The target is an HNH domain-containing protein from Betaproteobacteria: MTTSLSRLRSVAFTRQSGRCFYCNVPMWQRDPAELIKKHKITVGQAKRLQCTGEHLQARCAGGATLQTNIVAACLYCNGTRHKSKRPLSPDKYKERIRRLMNAQRWHERWVFKHGLFK

The starting antibody Fv, numbered sequentially along each chain: VH: QVQLVQSGAEVKETGESLNISCKVSGNSSTNYYISWVRQMPGNGLEWMGRINPFYGNTNYRPSFQGHVTISADKSTSTAYLQWRSLKASDTAMYYCAREDFTVKSSSYSIEADFIWGQGTMVTVSS VL: EIVMTQSPLTLPVTPGAPASISCRSSQSLLNSDGVNFLDWYLQKPGQSPQLLIYLASNRASGVPDRFSGSGSGTDFTLKISRVEAEDVGVYYCMQFKGGIDFGQGTRLEIK

Predicted complex (target, then binder):
Amino acid sequence: MTTSLSRLRSVAFTRQSGRCFYCNVPMWQRDPAELIKKHKITVGQAKRLQCTGEHLQARCAGGATLQTNIVAACLYCNGTRHKSKRPLSPDKYKERIRRLMNAQRWHERWVFKHGLFK
Amino acid sequence: QVQLVQSGAEVKETGESLNISCKVSGNSSTNYYISWVRQMPGNGLEWMGRINPFYGNTNYRPSFQGHVTISADKSTSTAYLQWRSLKASDTAMYYCAREDFTVKSSSYSIEADFIWGQGTMVTVSS
Amino acid sequence: EIVMTQSPLTLPVTPGAPASISCRSSQSLLNSDGVNFLDWYLQKPGQSPQLLIYLASNRASGVPDRFSGSGSGTDFTLKISRVEAEDVGVYYCMQFKGGIDFGQGTRLEIK
């Protein structure tokens, strides 16, 4: 099957109840309209929460595009992890983000104001 | 190897409270969701709800909302199903199940497996 | 909630004969990425359910190749090419596209 990343992302998204693997904020896959309406956020704000297929082990480090290596993560969490020179392991990255989110950090204040976390 | 070990069988009377548990052992790296599934005597499987033990968020089937409480203790890797006041119709086998999205830190991979506990029989007499 | 309807509800089978179980959903389980969110489970007498088929057509690890799943959208089928005595139990389809719903179960019996 040659379209495996979008299918794997879709399976991960569904198994995660539509929430980001790292920050637990709701995501959207194709149309942000429901998310925007429910949480009263802007289109620009919703873009940050677009669902992506996150490779737990990066492809350049030998990570495969397989269900065992793909989670659903929001654009911000995925993009930020891949900017690091020495990225944390997925478990440690998740725990760091959890601590920051519990302190209303990591995401901008509108995420917390509009009830997107918890 | 990941295992879900449930607390032992319960014999209770109507009106009593009950808390049954589901402990995840053999895995320290993932906490996606733990579901509770009811099976009434002679009947099929019925999903009740689930919890993400890492974040504590829950989802319930509407018919169970308010009747049971699903909770978790992340420090002990244990999920709970709780009743404040049992009814005779609560007599059933209760299973916990985990969607196995376990991240192995050494391999950076998720194990894709579906793991069920052994079940907890709850008998409620009037 | 998605209504999951299995047929037949009881399936007596002569050993060595094929078996076929139907599962129909009230809504499509196929998403825009071409994934069917349907699993099949077997619950043998006195045991917890065990996964047989995931995502409509993929055999779970350790499941004999006499089991196969097919279908898409709202209609799914589980087939056993040659039923053996160890296959006795109740078979459930389960949808997980929106929430989680099980079919009523199909009890497979040896006659």

All structures and effects on binding here are a prediction model's presumably reasonable guesses, not measurements.

## Variant 1

The mutations are F to G at heavy position 101 and D to Q at light position 33, and predicted binding is sharply reduced. In the starting design, which remains the incumbent, heavy F101 lies against target R15 and light D33 forms salt bridges with target R9 and R30. Losing either the ring or the charge could explain why no reliable complex emerges.

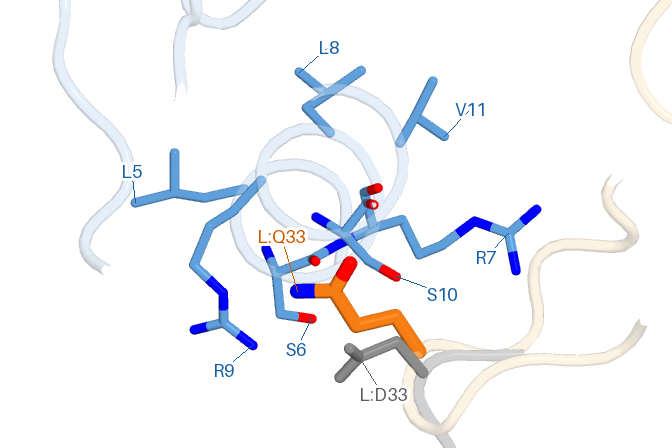
D (gray) to Q (orange) at light position 33, overlaid on the earlier pose near target R7 and R9 (blue). Only one of the repeated predictions is pictured each time, with dashes for its possible hydrogen bonds; the text goes by what most predictions agree on, which may be fewer bonds.

## Variant 2

With V to H at heavy position 103 and A to T at heavy position 112, the design ranks far lower. Heavy V103 sits among target F21, L56 and P90, while heavy A112 has no consistent partner. Histidine may be too polar for that hydrophobic patch, though the variant cannot be placed reliably.

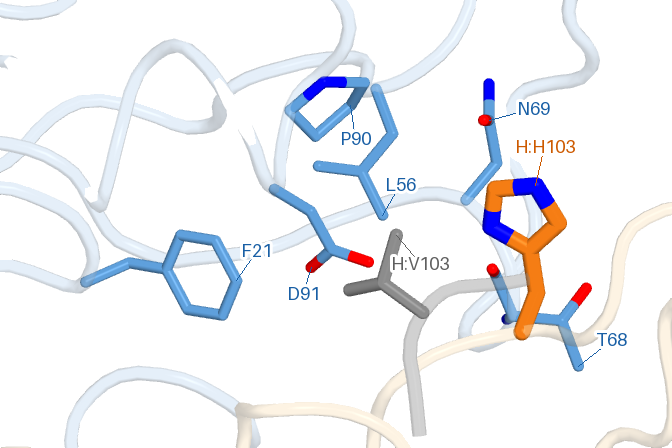
V to H at heavy position 103, overlaid near target F21, L56 and P90.

## Variant 3

Y to N at heavy position 55 plus S to E at heavy position 107 is expected to reduce affinity greatly. Heavy Y55 hydrogen-bonds to the target Y22 backbone and touches target C23, N24, R98 and F117, whereas heavy S107 only grazes target Q57. The new pose is uncertain, but asparagine probably cannot cover tyrosine's footprint.

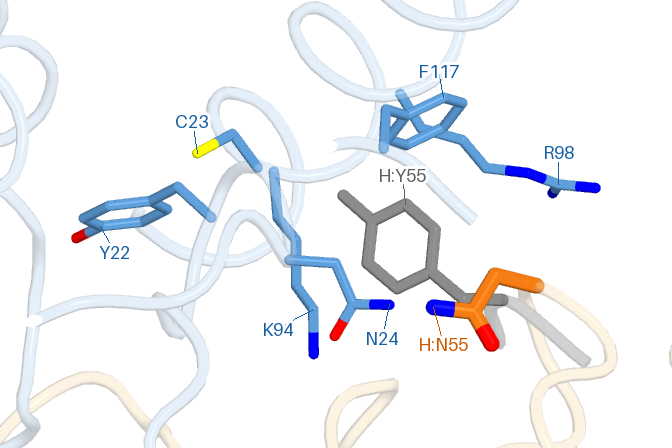
Y to N at heavy position 55, overlaid near target Y22, N24 and F117.

## Variant 4

Combining N to Y at heavy position 57 with F to Y at heavy position 101 gives much worse predicted binding. Heavy N57 hydrogen-bonds to target N24, where a ring may not fit. The added hydroxyl near target R15 could also interfere, and there is no dependable pose to inspect.

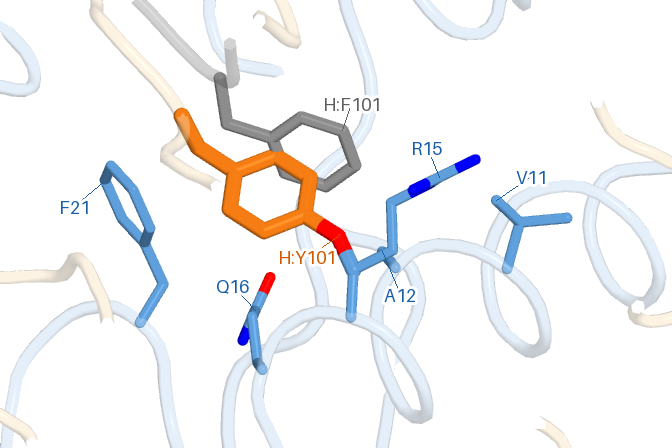
F to Y at heavy position 101, near target R15, Q16 and F21.

## Variant 5

This variant carries F to I at heavy position 54 and I to N at heavy position 110, and is expected to be a much weaker binder. Heavy F54 rests on target K94, E95 and R98, and heavy I110 on target L56, T68 and V71. Poorer nonpolar packing may be why the model finds no convincing pose.

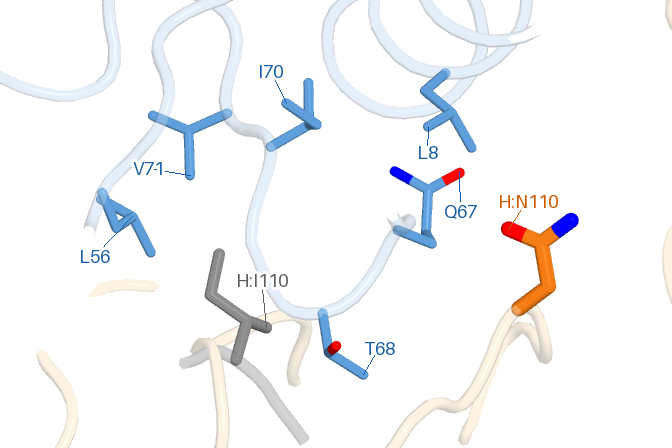
I to N at heavy position 110, overlaid near target L56, T68 and V71.

## Variant 6

The light chain takes N to Y at position 31 and F to Y at position 96, and the design ranks far lower. Light N31 hydrogen-bonds to target S10, while light F96 brushes target T14 and R15. Docking becomes uncertain, perhaps because tyrosine is too long to reproduce asparagine's bond.

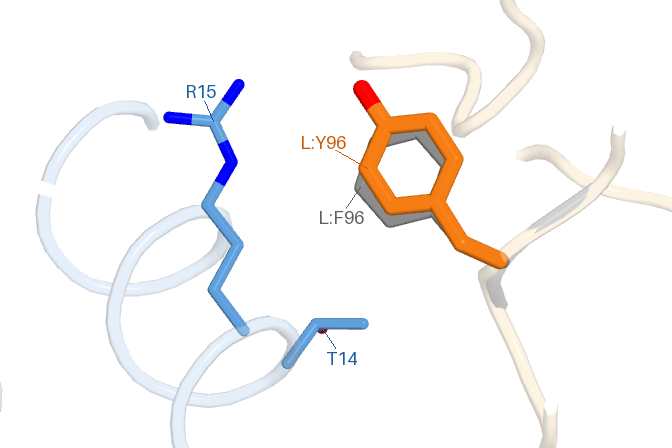
F to Y at light position 96, overlaid near target T14 and R15.

## Variant 7

After N to R at light position 31 and V to Y at light position 35, predicted binding falls steeply. The original residues fit against one target helix, light N31 at target S10 and light V35 at target R7 and V11. Larger side chains could crowd it, and arginine could repel target R7, but no trustworthy pose confirms this.

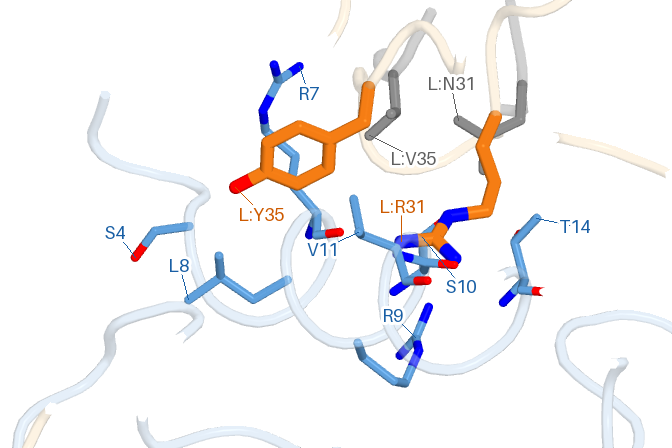
N to R at light position 31 and V to Y at light position 35, overlaid near target R7, S10 and V11.

## Variant 8

Three light mutations, G to A at position 34, V to G at position 35 and F to R at position 37, greatly reduce predicted binding. The light G34 backbone bonds to target R7, and light V35 and F37 cover target V11. Stripping that hydrophobic cover plausibly contributes to the unresolved pose.

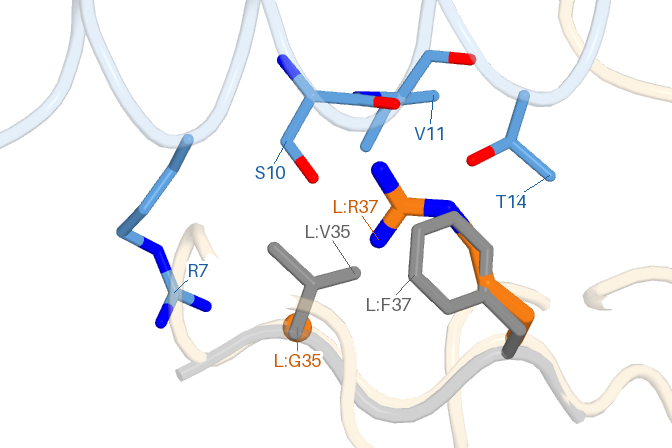
V to G at light position 35 and F to R at light position 37, overlaid near target V11 and T14.

## Variant 9

With T to W at heavy position 30 and Y to F at heavy position 33, the design is predicted to bind better and becomes the incumbent. Heavy T30 has no stable contact, but in a shifted pose the tryptophan reaches target F21, L56 and D91, and its backbone bonds to target K94. Heavy F33 keeps the contact with target Q16. The added burial may help, although neither mutation is tested alone.

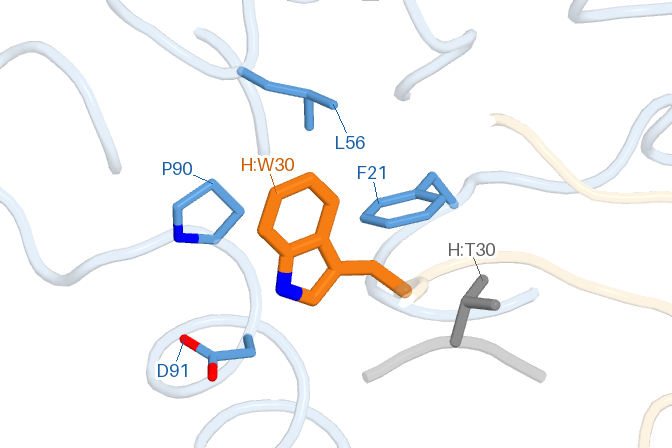
T to W at heavy position 30, near target F21, L56 and D91.

## Variant 10

Y to G at heavy position 55 with S to N at heavy position 107 ranks far below the new incumbent. The pose moves, and tyrosine's broad contact shrinks to glancing touches on target N24 and K118. Heavy position 107 has no steady partner before or after, so the missing ring is the likelier cause.

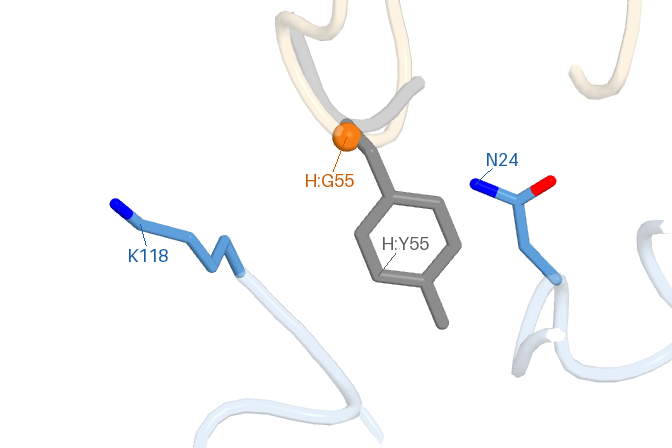
Y to G at heavy position 55, in the new pose near target N24 and K118.

## Variant 11

Together, R to Y at heavy position 50, F to T at heavy position 54 and F to D at light position 96 are expected to weaken binding severely. Heavy R50 hydrogen-bonds to target S17 and the target R15 backbone, heavy F54 meets target K94 and R98, and light F96 meets target R15. All three sites are presumably disturbed, and no credible pose results.

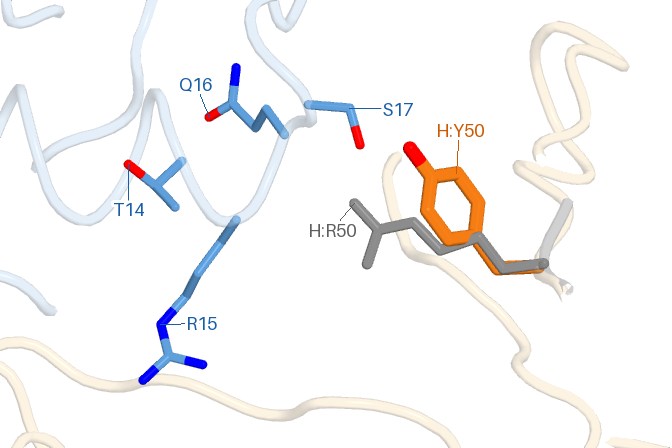
R to Y at heavy position 50, overlaid near target R15 and S17.

## Variant 12

The heavy mutations N to Q at position 52, T to A at position 102 and A to L at position 112 leave predicted binding about unchanged, so the incumbent stays. Heavy Q52 gains a hydrogen bond to target N24, and heavy L112 reaches target Q67 and T68. However, the pose shifts and heavy W30 and Y55 lose some packing, which may cancel the gains.

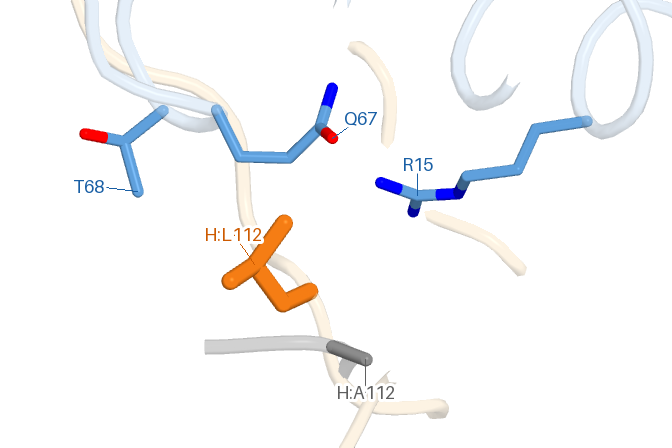
A to L at heavy position 112, near target R15, Q67 and T68.

## Variant 13

Carrying F to M at heavy position 54 and L to I at light position 55, this variant is predicted to bind much worse. Light I55 settles on target V11, but heavy M54 keeps target R98 and loses target K94. Heavy W30 and Y55 also shed contacts as the pose moves, which may matter more than the local changes.

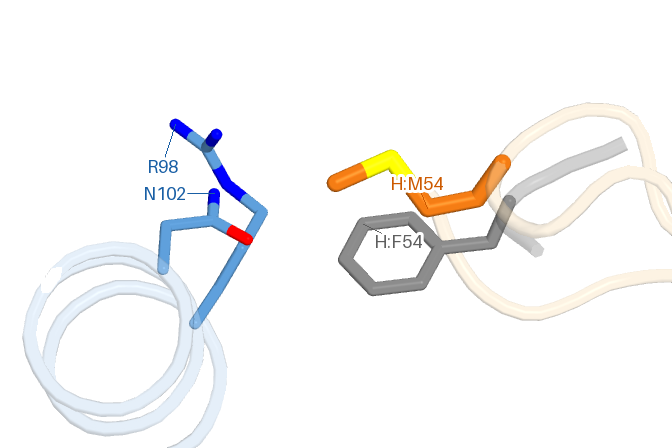
F to M at heavy position 54, in the new pose near target R98 and N102.

## Variant 14

On the heavy chain, N to D at position 31, F to L at position 54 and A to M at position 112 rank about level with the incumbent and are not kept. Heavy L54 also loses target K94, but heavy D31 forms a salt bridge with that lysine, and heavy M112 leans on target R15. These additions may compensate for the lost ring.

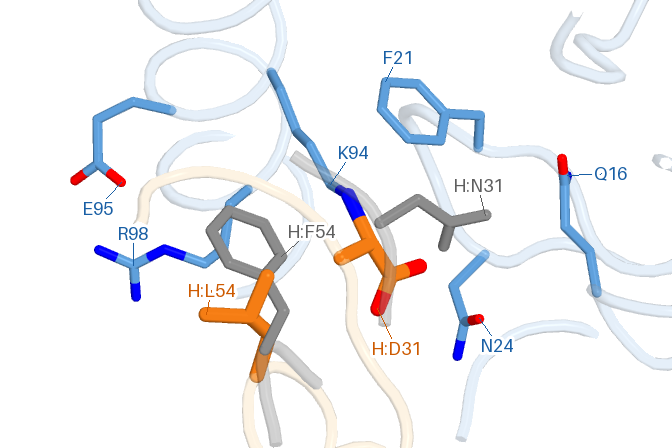
N to D at heavy position 31 and F to L at heavy position 54, near target K94 and R98.

## Variant 15

D to N at light position 33 and L to N at light position 55 strongly reduce predicted binding. Light D33 pairs with target R30, while light L55 only skims target V11 and R15. No pose is reliable, but asparagine preserves aspartate's shape, so the lost charge is a suspect, as in variant 1.

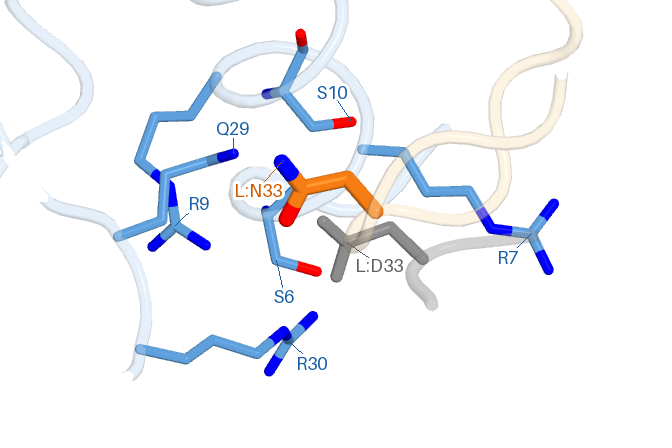
D to N at light position 33, overlaid near target R7, R9 and R30.

## Variant 16

The heavy mutations E to L at position 99, F to T at position 101 and V to P at position 103 are expected to enhance affinity, and all carry forward. Heavy L99 lies against target R15, which the glutamate hardly reached. Heavy T101 trades packing on target A12 and R15 for hydrogen bonds to target N69, and heavy P103 meets target Q67 and N69 instead of T68. Proline may steady a rearranged CDR-H3, but the contributions cannot be separated.

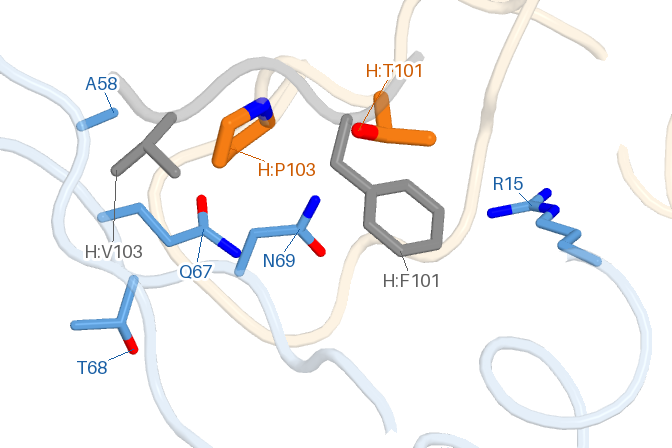
F to T at heavy position 101 and V to P at heavy position 103, in the new pose near target Q67 and N69.

## Variant 17

With T to F at heavy position 101 and S to M at light position 32, predicted binding improves, and both are kept. The restored heavy F101 gives up threonine's bonds to target N69 and finds different partners than before, target Q16 and F21, suggesting that the altered loop presents it differently. Light M32 replaces a hydrogen bond to target R30 with packing against it. Either mutation could supply the gain.

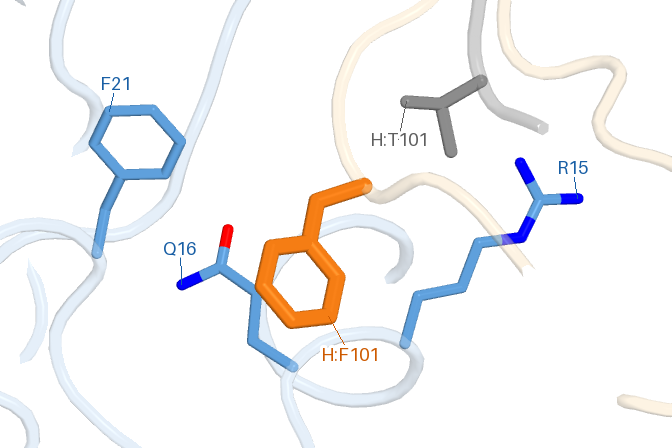
T to F at heavy position 101, in the new pose near target Q16 and F21.

## What the predictions favor

Variant 17 is the best overall, ranking far above the start with a confidently modelled interface: VH: QVQLVQSGAEVKETGESLNISCKVSGNSSWNYFISWVRQMPGNGLEWMGRINPFYGNTNYRPSFQGHVTISADKSTSTAYLQWRSLKASDTAMYYCARLDFTPKSSSYSIEADFIWGQGTMVTVSS VL: EIVMTQSPLTLPVTPGAPASISCRSSQSLLNMDGVNFLDWYLQKPGQSPQLLIYLASNRASGVPDRFSGSGSGTDFTLKISRVEAEDVGVYYCMQFKGGIDFGQGTRLEIK

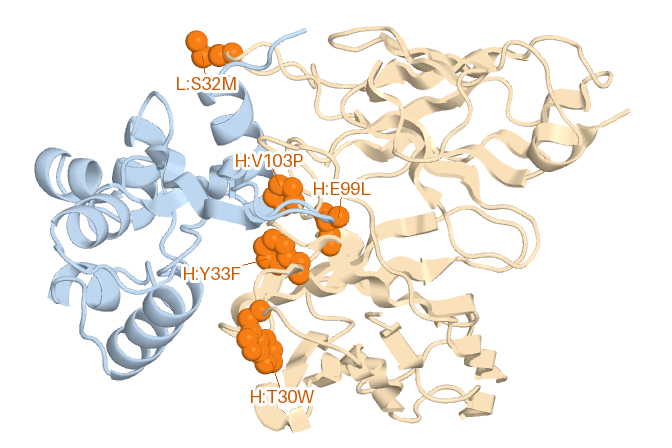
The final complex, with the target pale blue, the binder pale orange and side chains that differ from the start as orange spheres.

The net changes are heavy W30, F33, L99 and P103 and light M32. None is tested alone, and heavy W30 and L99 are not among the final contacts, so their lasting value is unclear.

In CDR-H2, the predictions favor tyrosine at heavy 55 against target Y22 to N24, hydrogen-bonding residues at heavy 50 and 57, and phenylalanine at heavy 54 along target K94 and R98, with leucine tolerated in one combination. In CDR-L1, they favor a small polar residue at light 31, an acid at light 33 facing target R30, and hydrophobic residues at light 35 and 37 over target V11. CDR-H3 is more adaptable, doing best with phenylalanine at heavy 101, proline at heavy 103 and isoleucine retained at heavy 110.

Judging from combined mutations, the changes to avoid are shrinking heavy Y55, neutralizing light D33, and crowding or uncovering the target helix from R7 to T14.